The binder covers a patch on an adenylate/guanylate cyclase domain-containing protein from Burkholderiales. A hydrophobic loop and the strands beside it form the middle of the patch, with a helix to one side and several lysines and the end of the chain to the other.

Target sequence: MDKRSAVVINGKSVSIEWTRSAERALVDRSRPLVVELELYFSCLVKKFVRFHDEPAGRAAVGVGDKLMLCFRSVTSTACTMEVAERLGRQPETELDTAASKQFAPKRVRLNFRGGRWQGEFWM

Starting design, an 88-residue helical minibinder: SREERERRRRLRRLRREVRRVKRLLRRGLISFEEAFREAIRLARKYRAEDIFDDEELIVLFFIRQLGIPVSREKFRELLREFRRRFRR

Co-folded model of the target and the binder:
């Protein structure tokens, strides 16, 4: 049975689910896992999920004591399909307008398998 | 690859046509609803499902390209409408 919680990001409710294997991996950590969710705008739109051992200046929200979540909406002035498809960005600029505050994920799902974190999110 | 180049060409054309729609919308010549219906038509014309990873990204692309701020509720309404119309 998956674990579930909710937090607020950009004034909006965000649902987070994670598997039992992810829960066991979180319990074993000495520091919270930081899950970075990125909505990337270039020639096309991409989603990226990254995992870190420290917030490192990211605006992250706690989900209990072993998990933190941050969300970024970013844009790139470099517009190549090859880069957008492979790396998801060129030089990034945060969306610094009210538009950046309009975005937040609706649902996030996390798993831990084969020694690796996996994540997915939906708007 | 040849498929990758073809997708890139279709995206360029799609972006160009969406910019035309944006100009009409900004000039008040069409409503937002008309602009969104045209965006759906363009997404079908250029087979946007082969360019973007999923339908929510297509809708986000249109929202971004058209420059219209939307609430989460409006975004989800637009996404439901897109799915209903686009999959026909």
């Amino acid at each position: 049975m998956d674990k579930r919680s909710a937090v607020v990001i950009n004034g909006k409710s965000v649902s987070i689910e994670w598997t039992r294997s992810a829960e066991r991996a979180l319990v074993d950590r000495s520091r919270p896992l930081v899950v970075e969710l990125e909505l990337y705008f270039s020639c096309l739109v991409k989603k990226f999920v990254r995992f870190h051992d420290e917030p490192a200046g990211r605006a992250a929200v706690g989900v209990g004591d072993k998990l933190m979540l941050c969300f970024r909406s970013v844009t790139s002035t470099a517009c190549t399909m090859e880069v957008a498809e492979r790396l998801g960005r060129q030089p990034e600029t945060e969306l610094d307008t009210a538009a950046s505050k309009q975005f937040a994920p609706k649902r996030v799902r996390l798993n831990f398998r084969g020694g690796r974190w996996q994540g997915e999110f939906w708007m | 690859s040849r498929e990758e180049r073809e997708r890139r060409r279709r995206l360029r054309r799609l972006r160009r046509e969406v910019r035309r729609v944006k100009r009409l919308l900004r000039r008040g010549l069409i409503s937002f609803e008309e602009a969104f219906r045209e965006a759906i038509r363009l997404a079908r014309k250029y087979r946007a499902e082969d360019i973007f990873d999923d339908e929510e990204l297509i809708v986000l692309f249109f929202i971004r390209q058209l420059g219209i701020p939307v609430s989460r509720e409006k975004f989800r309404e637009l996404l439901r409408e897109f799915r209903r119309r686009f999959r026909r």

All structures and binding changes here are computed predictions, not experimental observations.

At the start, binder helix 1 lies against target Cys43, Leu44, Met81 and Glu85. A binder loop pairs its acidic residues with target Lys46 and Lys47, helix 3 covers target Leu39, Phe41 and Val45, and helix 4 reaches target Lys12, Lys106 and Met123. Each step makes one or more swaps in the working design, the best binder so far, and is judged against it.

Step 1 looks at p.Leu11Pro + p.Glu56Leu. Predicted call: greatly reduced binding. In the working design, Leu11 rests against target Cys43, Leu44 and Met81, while binder Glu56 forms a salt bridge with target Lys47 and a hydrogen bond to the backbone of target Met123. The variant cannot be placed reliably. Proline may distort helix 1, and leucine cannot make glutamate's polar bonds, so either swap could be responsible. Neither is kept.

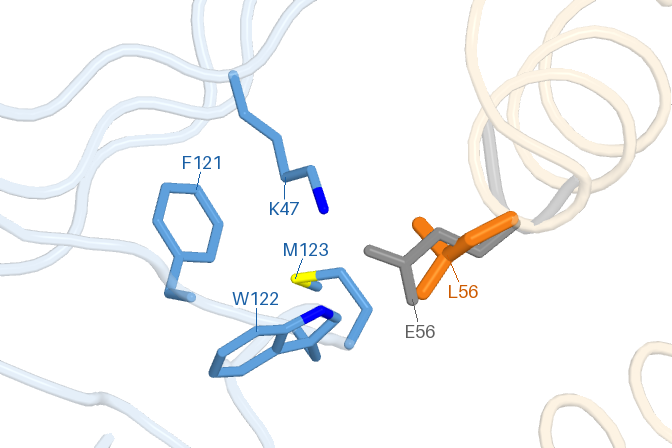
The p.Glu56Leu swap, overlaid on the earlier design's pose near target Lys47, Trp122 and Met123, with the old side chain gray, the new one orange and target residues blue. Here and below, any dashes link polar atoms that lie close in one sampled model; the description keeps to bonds found in a majority of the models.

Step 2 is p.Leu11Val + p.Glu56Pro + p.Leu57Phe, a large predicted regression from the working design. Besides altering the same two binder positions, it enlarges binder Leu57, which lies on target Val45 and Lys47. Again no dependable complex emerges. Valine and especially proline are poor helix formers, and phenylalanine may crowd the target strand, but their effects cannot be separated. The starting design stays.

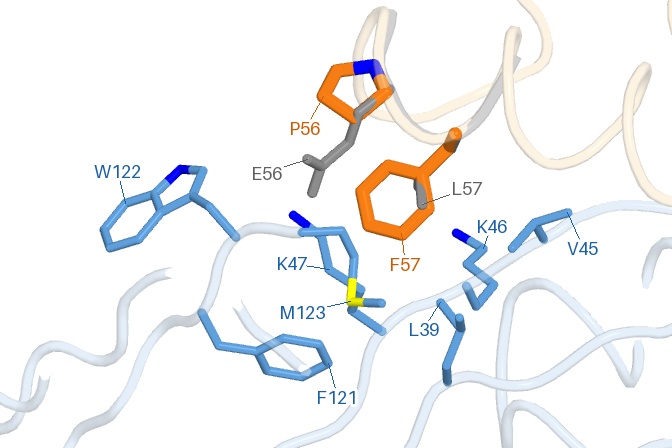
The p.Leu57Phe and p.Glu56Pro swaps, overlaid on the earlier pose beside target Val45, Lys47 and Trp122.

Step 3 tries p.Arg15Asn + p.Asp53Gln + p.Gln65His; binding to the target rises, per the model. Binder Arg15 only grazes target Cys43 and Cys79, whereas Asn15 sits against Cys43 and hydrogen-bonds to its backbone. In the binder loop, Gln53 trades a salt bridge with target Lys46 for a bond to the backbone of target Lys47. On helix 3, His65 bonds to the backbone of target Ser42, where glutamine has no lasting contact. Binder Leu57 and Phe61 also gain packing on target Lys46 and Cys43, respectively. Backbone bonds may locate the binder more precisely than contacts with flexible side chains do. All three swaps carry forward.

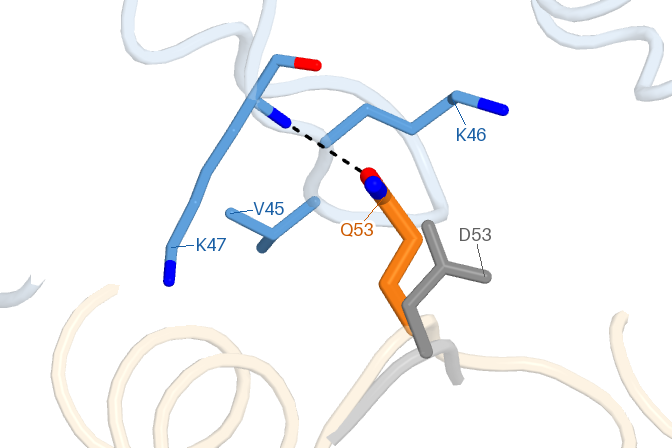
The p.Asp53Gln swap beside target Val45, Lys46 and Lys47.

In step 4, p.Arg8Glu + p.Arg64Tyr within the binding region is predicted to favor binding. Binder position 8, on helix 1, gives up a salt bridge with target Glu82 and touches target Thr80 instead. On helix 3, Tyr64 keeps arginine's contact with target Phe41 and extends to target Leu95. An aromatic ring plausibly suits these hydrophobic neighbors, although this step alone cannot assign the credit. Both swaps join the working design.

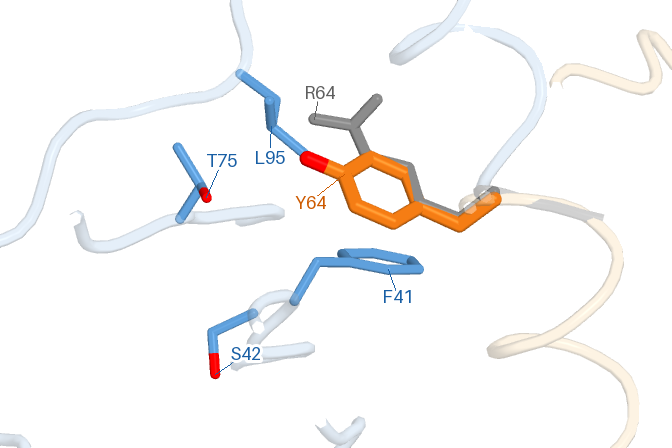
The p.Arg64Tyr swap among target Phe41, Thr75 and Leu95.

Step 5 changes the binder by p.Tyr64Arg + p.Phe75Met + p.Arg76Ile. Expected hold on the target: much looser. The swaps remove the binder's ring at target Phe41 and Leu95, another ring at target Met123, and an arginine close to the like charge of target Lys106. The resulting placement is too uncertain to read. Losing aromatic packing at two sites may outweigh any relief from repulsion, and the set is dropped.

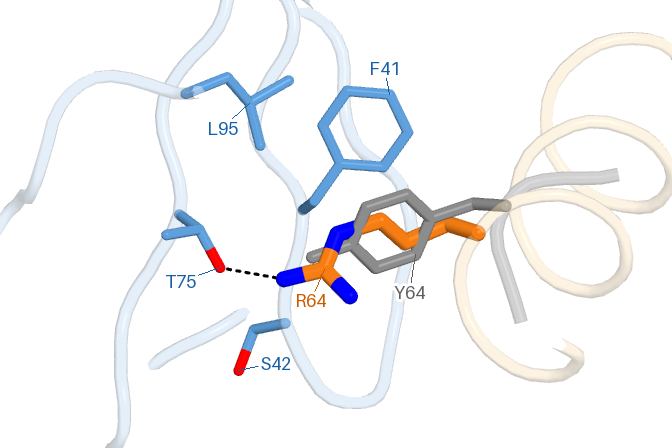
The p.Tyr64Arg swap with target Phe41, Ser42, Thr75 and Leu95.

For step 6, our model suggests that p.Glu56Leu + p.Phe61Tyr + p.Arg76Gln severely hinders recognition of the target. Leucine at binder position 56 cannot pair with target Lys47. Binder Phe61 lies on target Cys43 and Val45, where an added hydroxyl might be buried without a partner, and binder Gln76 removes a charge near target Lys106. With no trustworthy structure for the variant, the cause remains open. The working design is unchanged.

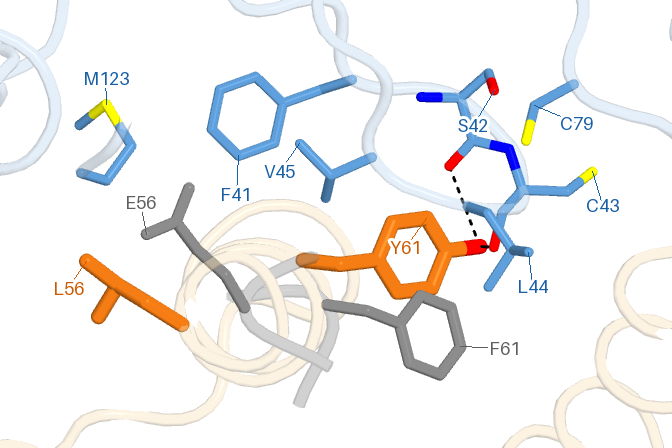
The p.Phe61Tyr and p.Glu56Leu swaps near target Cys43, Val45 and Met123.

Step 7 looks at p.Leu57Ala. Predicted call: enhanced binding. On binder helix 3, leucine touches target Val45 and Lys47, while alanine reaches only Val45. Binder Gln53 and Glu56 now lie against target Lys47, although binder Leu60 loses target Met123. The small, helix-friendly side chain may give its neighbors room to close around the lysine, so trimming an interface residue need not be costly. Ala57 is kept.

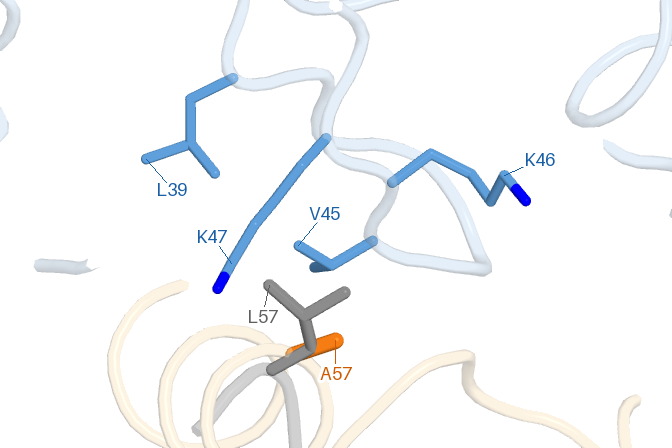
The p.Leu57Ala swap facing target Leu39, Val45, Lys46 and Lys47.

Step 8 is p.Asn15Arg + p.Arg72Gln + p.Arg76Tyr, with essentially no predicted change from the working design. Binder position 15 loses its backbone bond to target Cys43. On helix 4, Gln72 bonds to the backbone of target Ala104 and Met123 in place of Ser13 and Pro105. Binder Tyr76 removes the like charge beside target Lys106 and also bonds to target Met123, while binder Glu73 gains a salt bridge with target Lys12. Gains on helix 4 may offset a loss on helix 1. The swaps are not adopted.

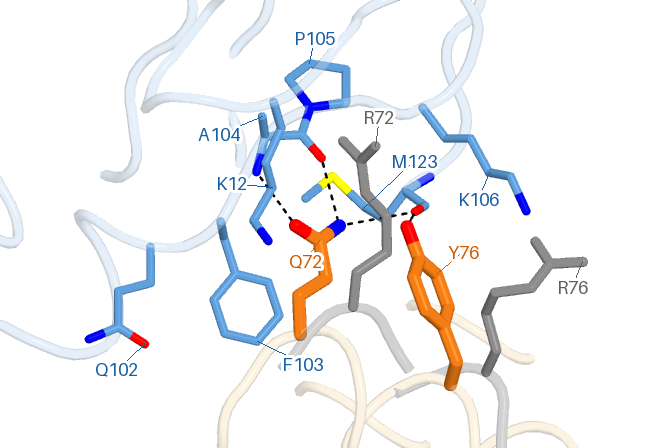
The p.Arg72Gln and p.Arg76Tyr swaps near target Lys12, Ala104, Lys106 and Met123.

Step 9 tries p.Arg7Asp + p.Leu60Pro + p.Phe61Leu; binding drops sharply, per the model. In the working design, Arg7 touches target Met81, Leu60 covers target Leu39 and Phe103, and Phe61 covers target Cys43 and Val45. The variant finds no convincing position. Proline within helix 3 is a natural suspect, but losing the ring or putting an acid near target Glu85 could also contribute. All three are discarded.

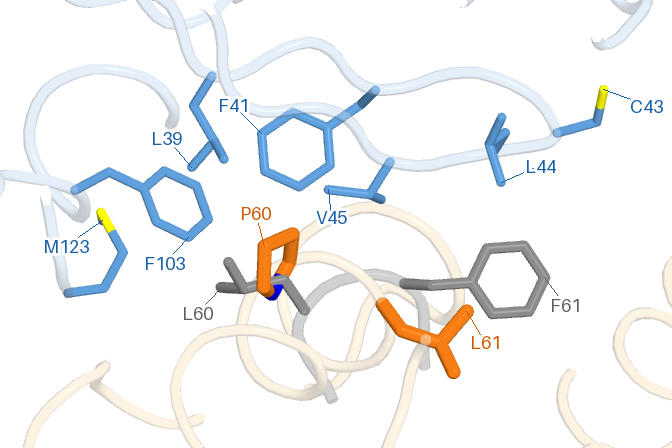
The p.Leu60Pro and p.Phe61Leu swaps, superposed on the earlier pose by target Leu39, Cys43, Val45 and Phe103.

In step 10, p.Asn15Arg on its own is predicted to strongly disfavor binding. Arginine still touches target Cys43 but makes no bond to its backbone. Binder Phe61 also loses target Val45, which binder Leu60 picks up. The short amide appears to fit this target loop better than a long, charged side chain, and the helix 4 swaps probably mask that cost in step 8. The binder keeps Asn15.

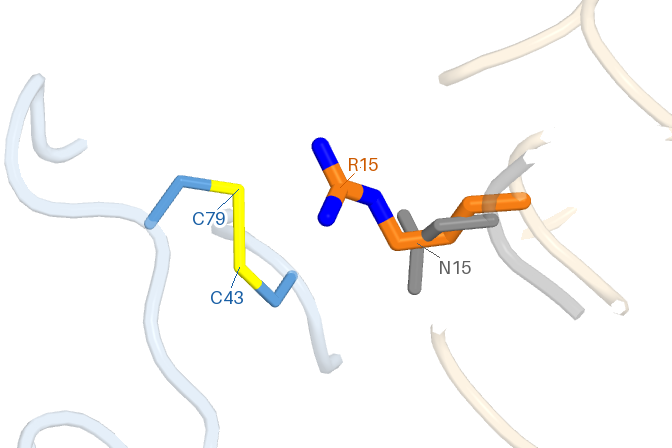
The p.Asn15Arg swap next to target Cys43 and Cys79.

Step 11 makes the change p.Asp54Glu. Expected hold on the target: looser. Either acid in this binder loop forms a salt bridge with target Lys47, but with glutamate, binder Gln53 and Glu56 stop packing against that lysine. The extra methylene may disturb their arrangement, and a new contact between binder Phe61 and target Leu44 does not appear to compensate. Asp54 stays.

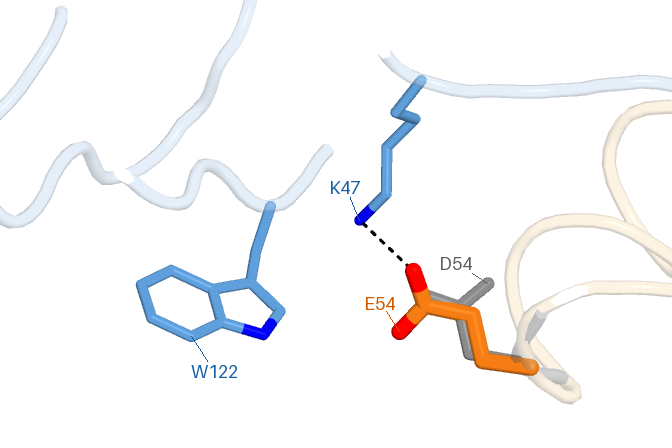
The p.Asp54Glu swap with target Lys47 and Trp122.

For step 12, our model suggests that p.Gln53Glu + p.Ala57Met + p.Arg72Gln leaves recognition about the same. Binder Glu53 exchanges the backbone bond at target Lys47 for a salt bridge with target Lys46. Binder Met57 spreads over target Leu39 and Val45 through Lys47, and binder Gln72 shifts its backbone bonds as in step 8. Meanwhile binder Glu56 and Leu60 lose packing on target Lys47 and Phe103, respectively. The trades seem to cancel, and the working design stands.

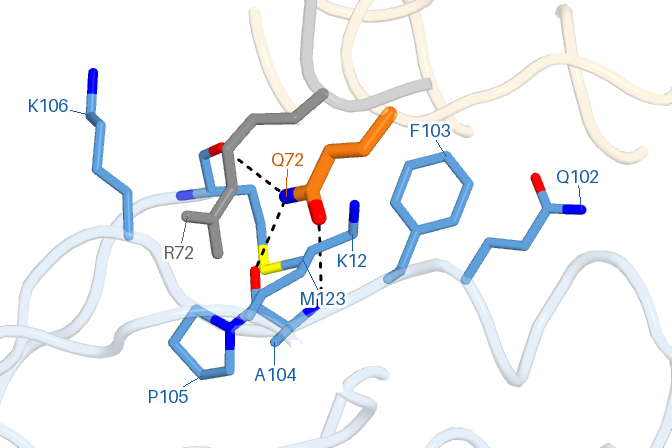
The p.Arg72Gln swap among target Lys12, Phe103, Ala104 and Met123.

Step 13 looks at p.Asn15Ser + p.Phe52Met + p.Glu56Asn. Predicted call: much weaker binding. Binder Ser15 may be too short to reach the backbone of target Cys43, Met52 takes away the binder's ring on target Leu44, and neutral Asn56 cannot form the salt bridge with target Lys47. These remain inferences because the complex cannot be modelled with confidence. None of the swaps is retained.

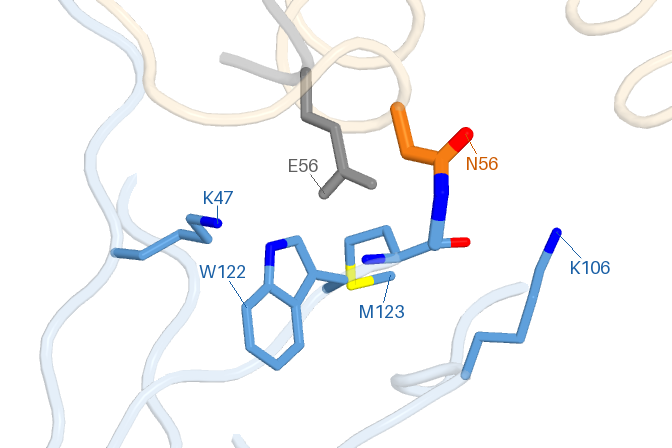
The p.Glu56Asn swap near target Lys47, Trp122 and Met123.

Step 14 is p.Phe52Trp, a large predicted regression from the working design. The bigger ring in the binder loop keeps the contact with target Leu44 and extends to target Val45, while binder Ala57 loses its contact there. Tryptophan may wedge helix 3 away from the strand, though such a modest rearrangement does not fully explain the size of the drop. Phe52 remains.

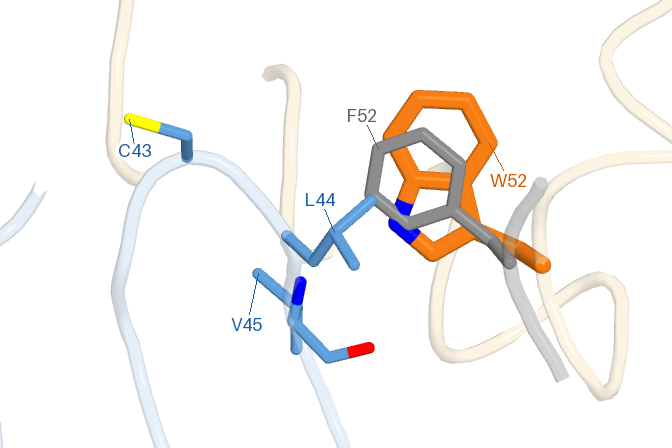
The p.Phe52Trp swap beside target Cys43, Leu44 and Val45.

Step 15 tries p.Tyr64Arg alone; binding drops, per the model. In the current working design, Tyr64 lies on target Phe41 and hydrogen-bonds to target Thr75. Arginine does both as well, but binder Phe61 loses target Val45. A rigid ring may support the surrounding packing better than a flexible chain, which suggests that tyrosine contributes to the gain in step 4. It stays in place.

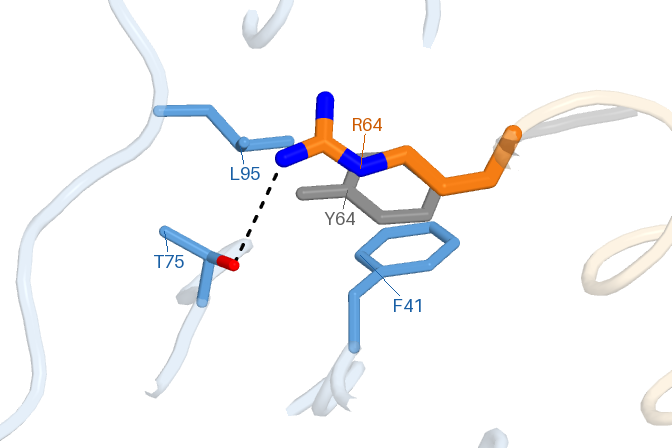
The p.Tyr64Arg swap facing target Phe41, Thr75 and Leu95.

In step 16, p.Gln53Asp + p.Tyr64Glu + p.Arg76Ala is predicted to disfavor binding heavily. Binder Asp53 returns to target Lys46 and gives up the backbone bond at target Lys47, while binder Ala76 makes no lasting contact. Binder Glu64 touches target Phe41 and Leu95 and hydrogen-bonds to target Thr97. It looks well connected, but shielding a charge from water among hydrophobic residues may be expensive. The loss cannot be pinned on one swap, and the set is dropped.

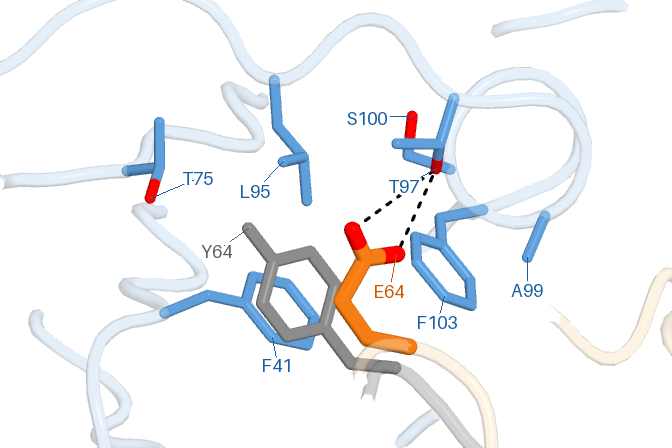
The p.Tyr64Glu swap with target Phe41, Thr75, Leu95 and Thr97.

Step 17 makes the change p.Tyr64Trp + p.Arg76Tyr. Expected hold on the target: neither clearly tighter nor looser. Binder Trp64 lies on target Phe41 and Leu95 without the bond to target Thr75. Binder Tyr76 stays against target Lys106 and adds packing and a backbone bond at target Met123. Position 64 seems to accept another aromatic residue, unless opposing effects are cancelling. The working design is unchanged.

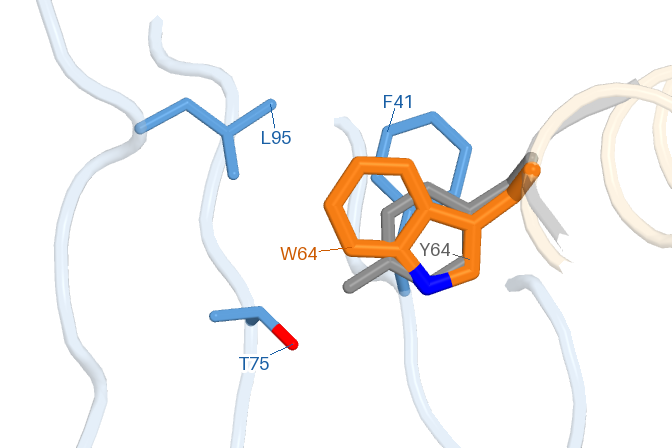
The p.Tyr64Trp swap beside target Phe41, Thr75 and Leu95.

For step 18, our model suggests that p.Glu8Phe + p.Arg72Gln + p.Arg76Asp enhances recognition. Binder Glu8 only brushes target Thr80 and Met81, whereas Phe8 settles against target Cys79, Thr80, Met81 and Ala84. Binder Asp76 turns a like-charge encounter with target Lys106 into a salt bridge, and binder Gln72 touches target Lys12 and Phe103 and bonds to the backbone of target Ala104. Binder Leu11 and Leu60 lose target Met81 and Phe103, respectively. Since Gln72 also appears in two neutral steps, the new ring and charge pair are the likelier contributors, though neither is isolated. All three swaps carry forward.

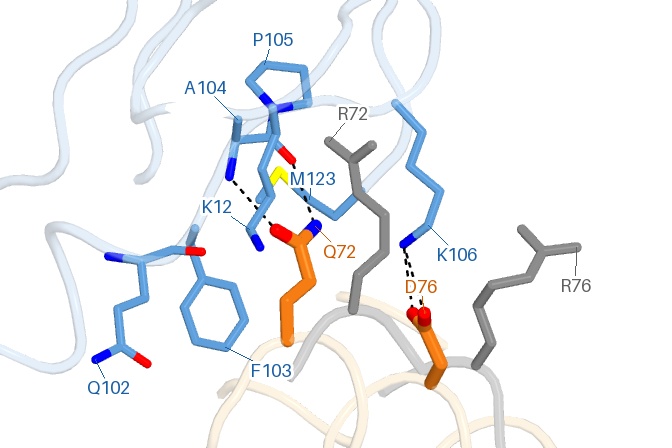
The p.Arg72Gln and p.Arg76Asp swaps with target Lys12, Phe103, Ala104 and Lys106.

Step 19 looks at p.Gln72His. Predicted call: little or no effect on binding. Binder His72 keeps the contacts with target Lys12 and Phe103, and replaces the backbone bond at target Ala104 with bonds to target Lys106 and the backbone of target Met123. The site apparently offers comparable partners to either polar side chain. Gln72 stays.

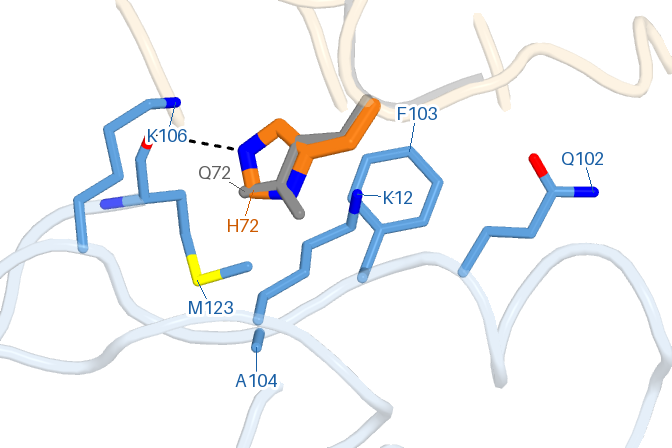
The p.Gln72His swap among target Lys12, Phe103, Lys106 and Met123.

The best design overall comes from step 18: SREERERFRRLRRLNREVRRVKRLLRRGLISFEEAFREAIRLARKYRAEDIFQDEEAIVLFFIYHLGIPVSQEKFDELLREFRRRFRR

It differs from the start by p.Arg8Phe + p.Arg15Asn + p.Asp53Gln + p.Leu57Ala + p.Arg64Tyr + p.Gln65His + p.Arg72Gln + p.Arg76Asp. It is predicted to bind far better than the starting design, and its interface is modelled with confidence.

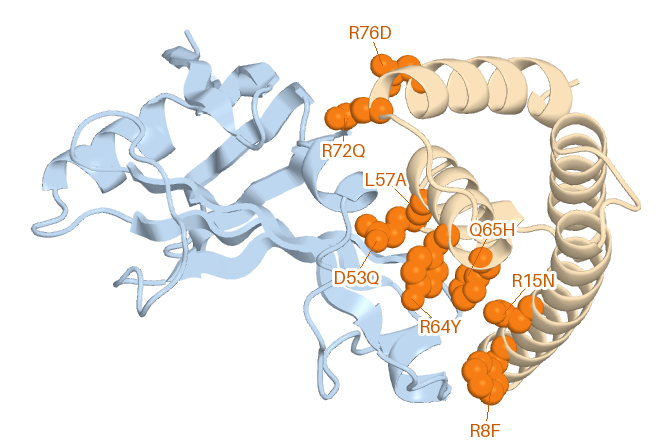
The whole final complex, with the target pale blue, the binder pale orange and side chains that differ from the start as orange spheres.

The predictions favor a binder with a closely fitted hydrophobic center. Binder Leu11, Phe52, Leu60 and Phe61 cover target Leu39 and Cys43 through Val45, and an aromatic residue at binder position 64 suits target Phe41 and Leu95. Size matters here: alanine outperforms leucine at binder position 57, and phenylalanine far outperforms tryptophan at 52. Binder Phe8 extends the cover to target Met81, though its support comes from a combined step.

Around that center, the predictions favor polar side chains that bond to target backbone, most clearly binder Asn15, with Gln53, His65 and either glutamine or histidine at 72 in similar roles. They also favor acids facing the target's lysines: binder Asp54 and Glu56 at target Lys47, Glu73 at target Lys12, and Asp76 at target Lys106. Single swaps argue against arginine at binder positions 15 and 64 and against a longer acid at 54. Putting proline in the contact helices or replacing binder Glu56 also looks best avoided, since every such variant is predicted to bind far worse, although each carries other swaps too.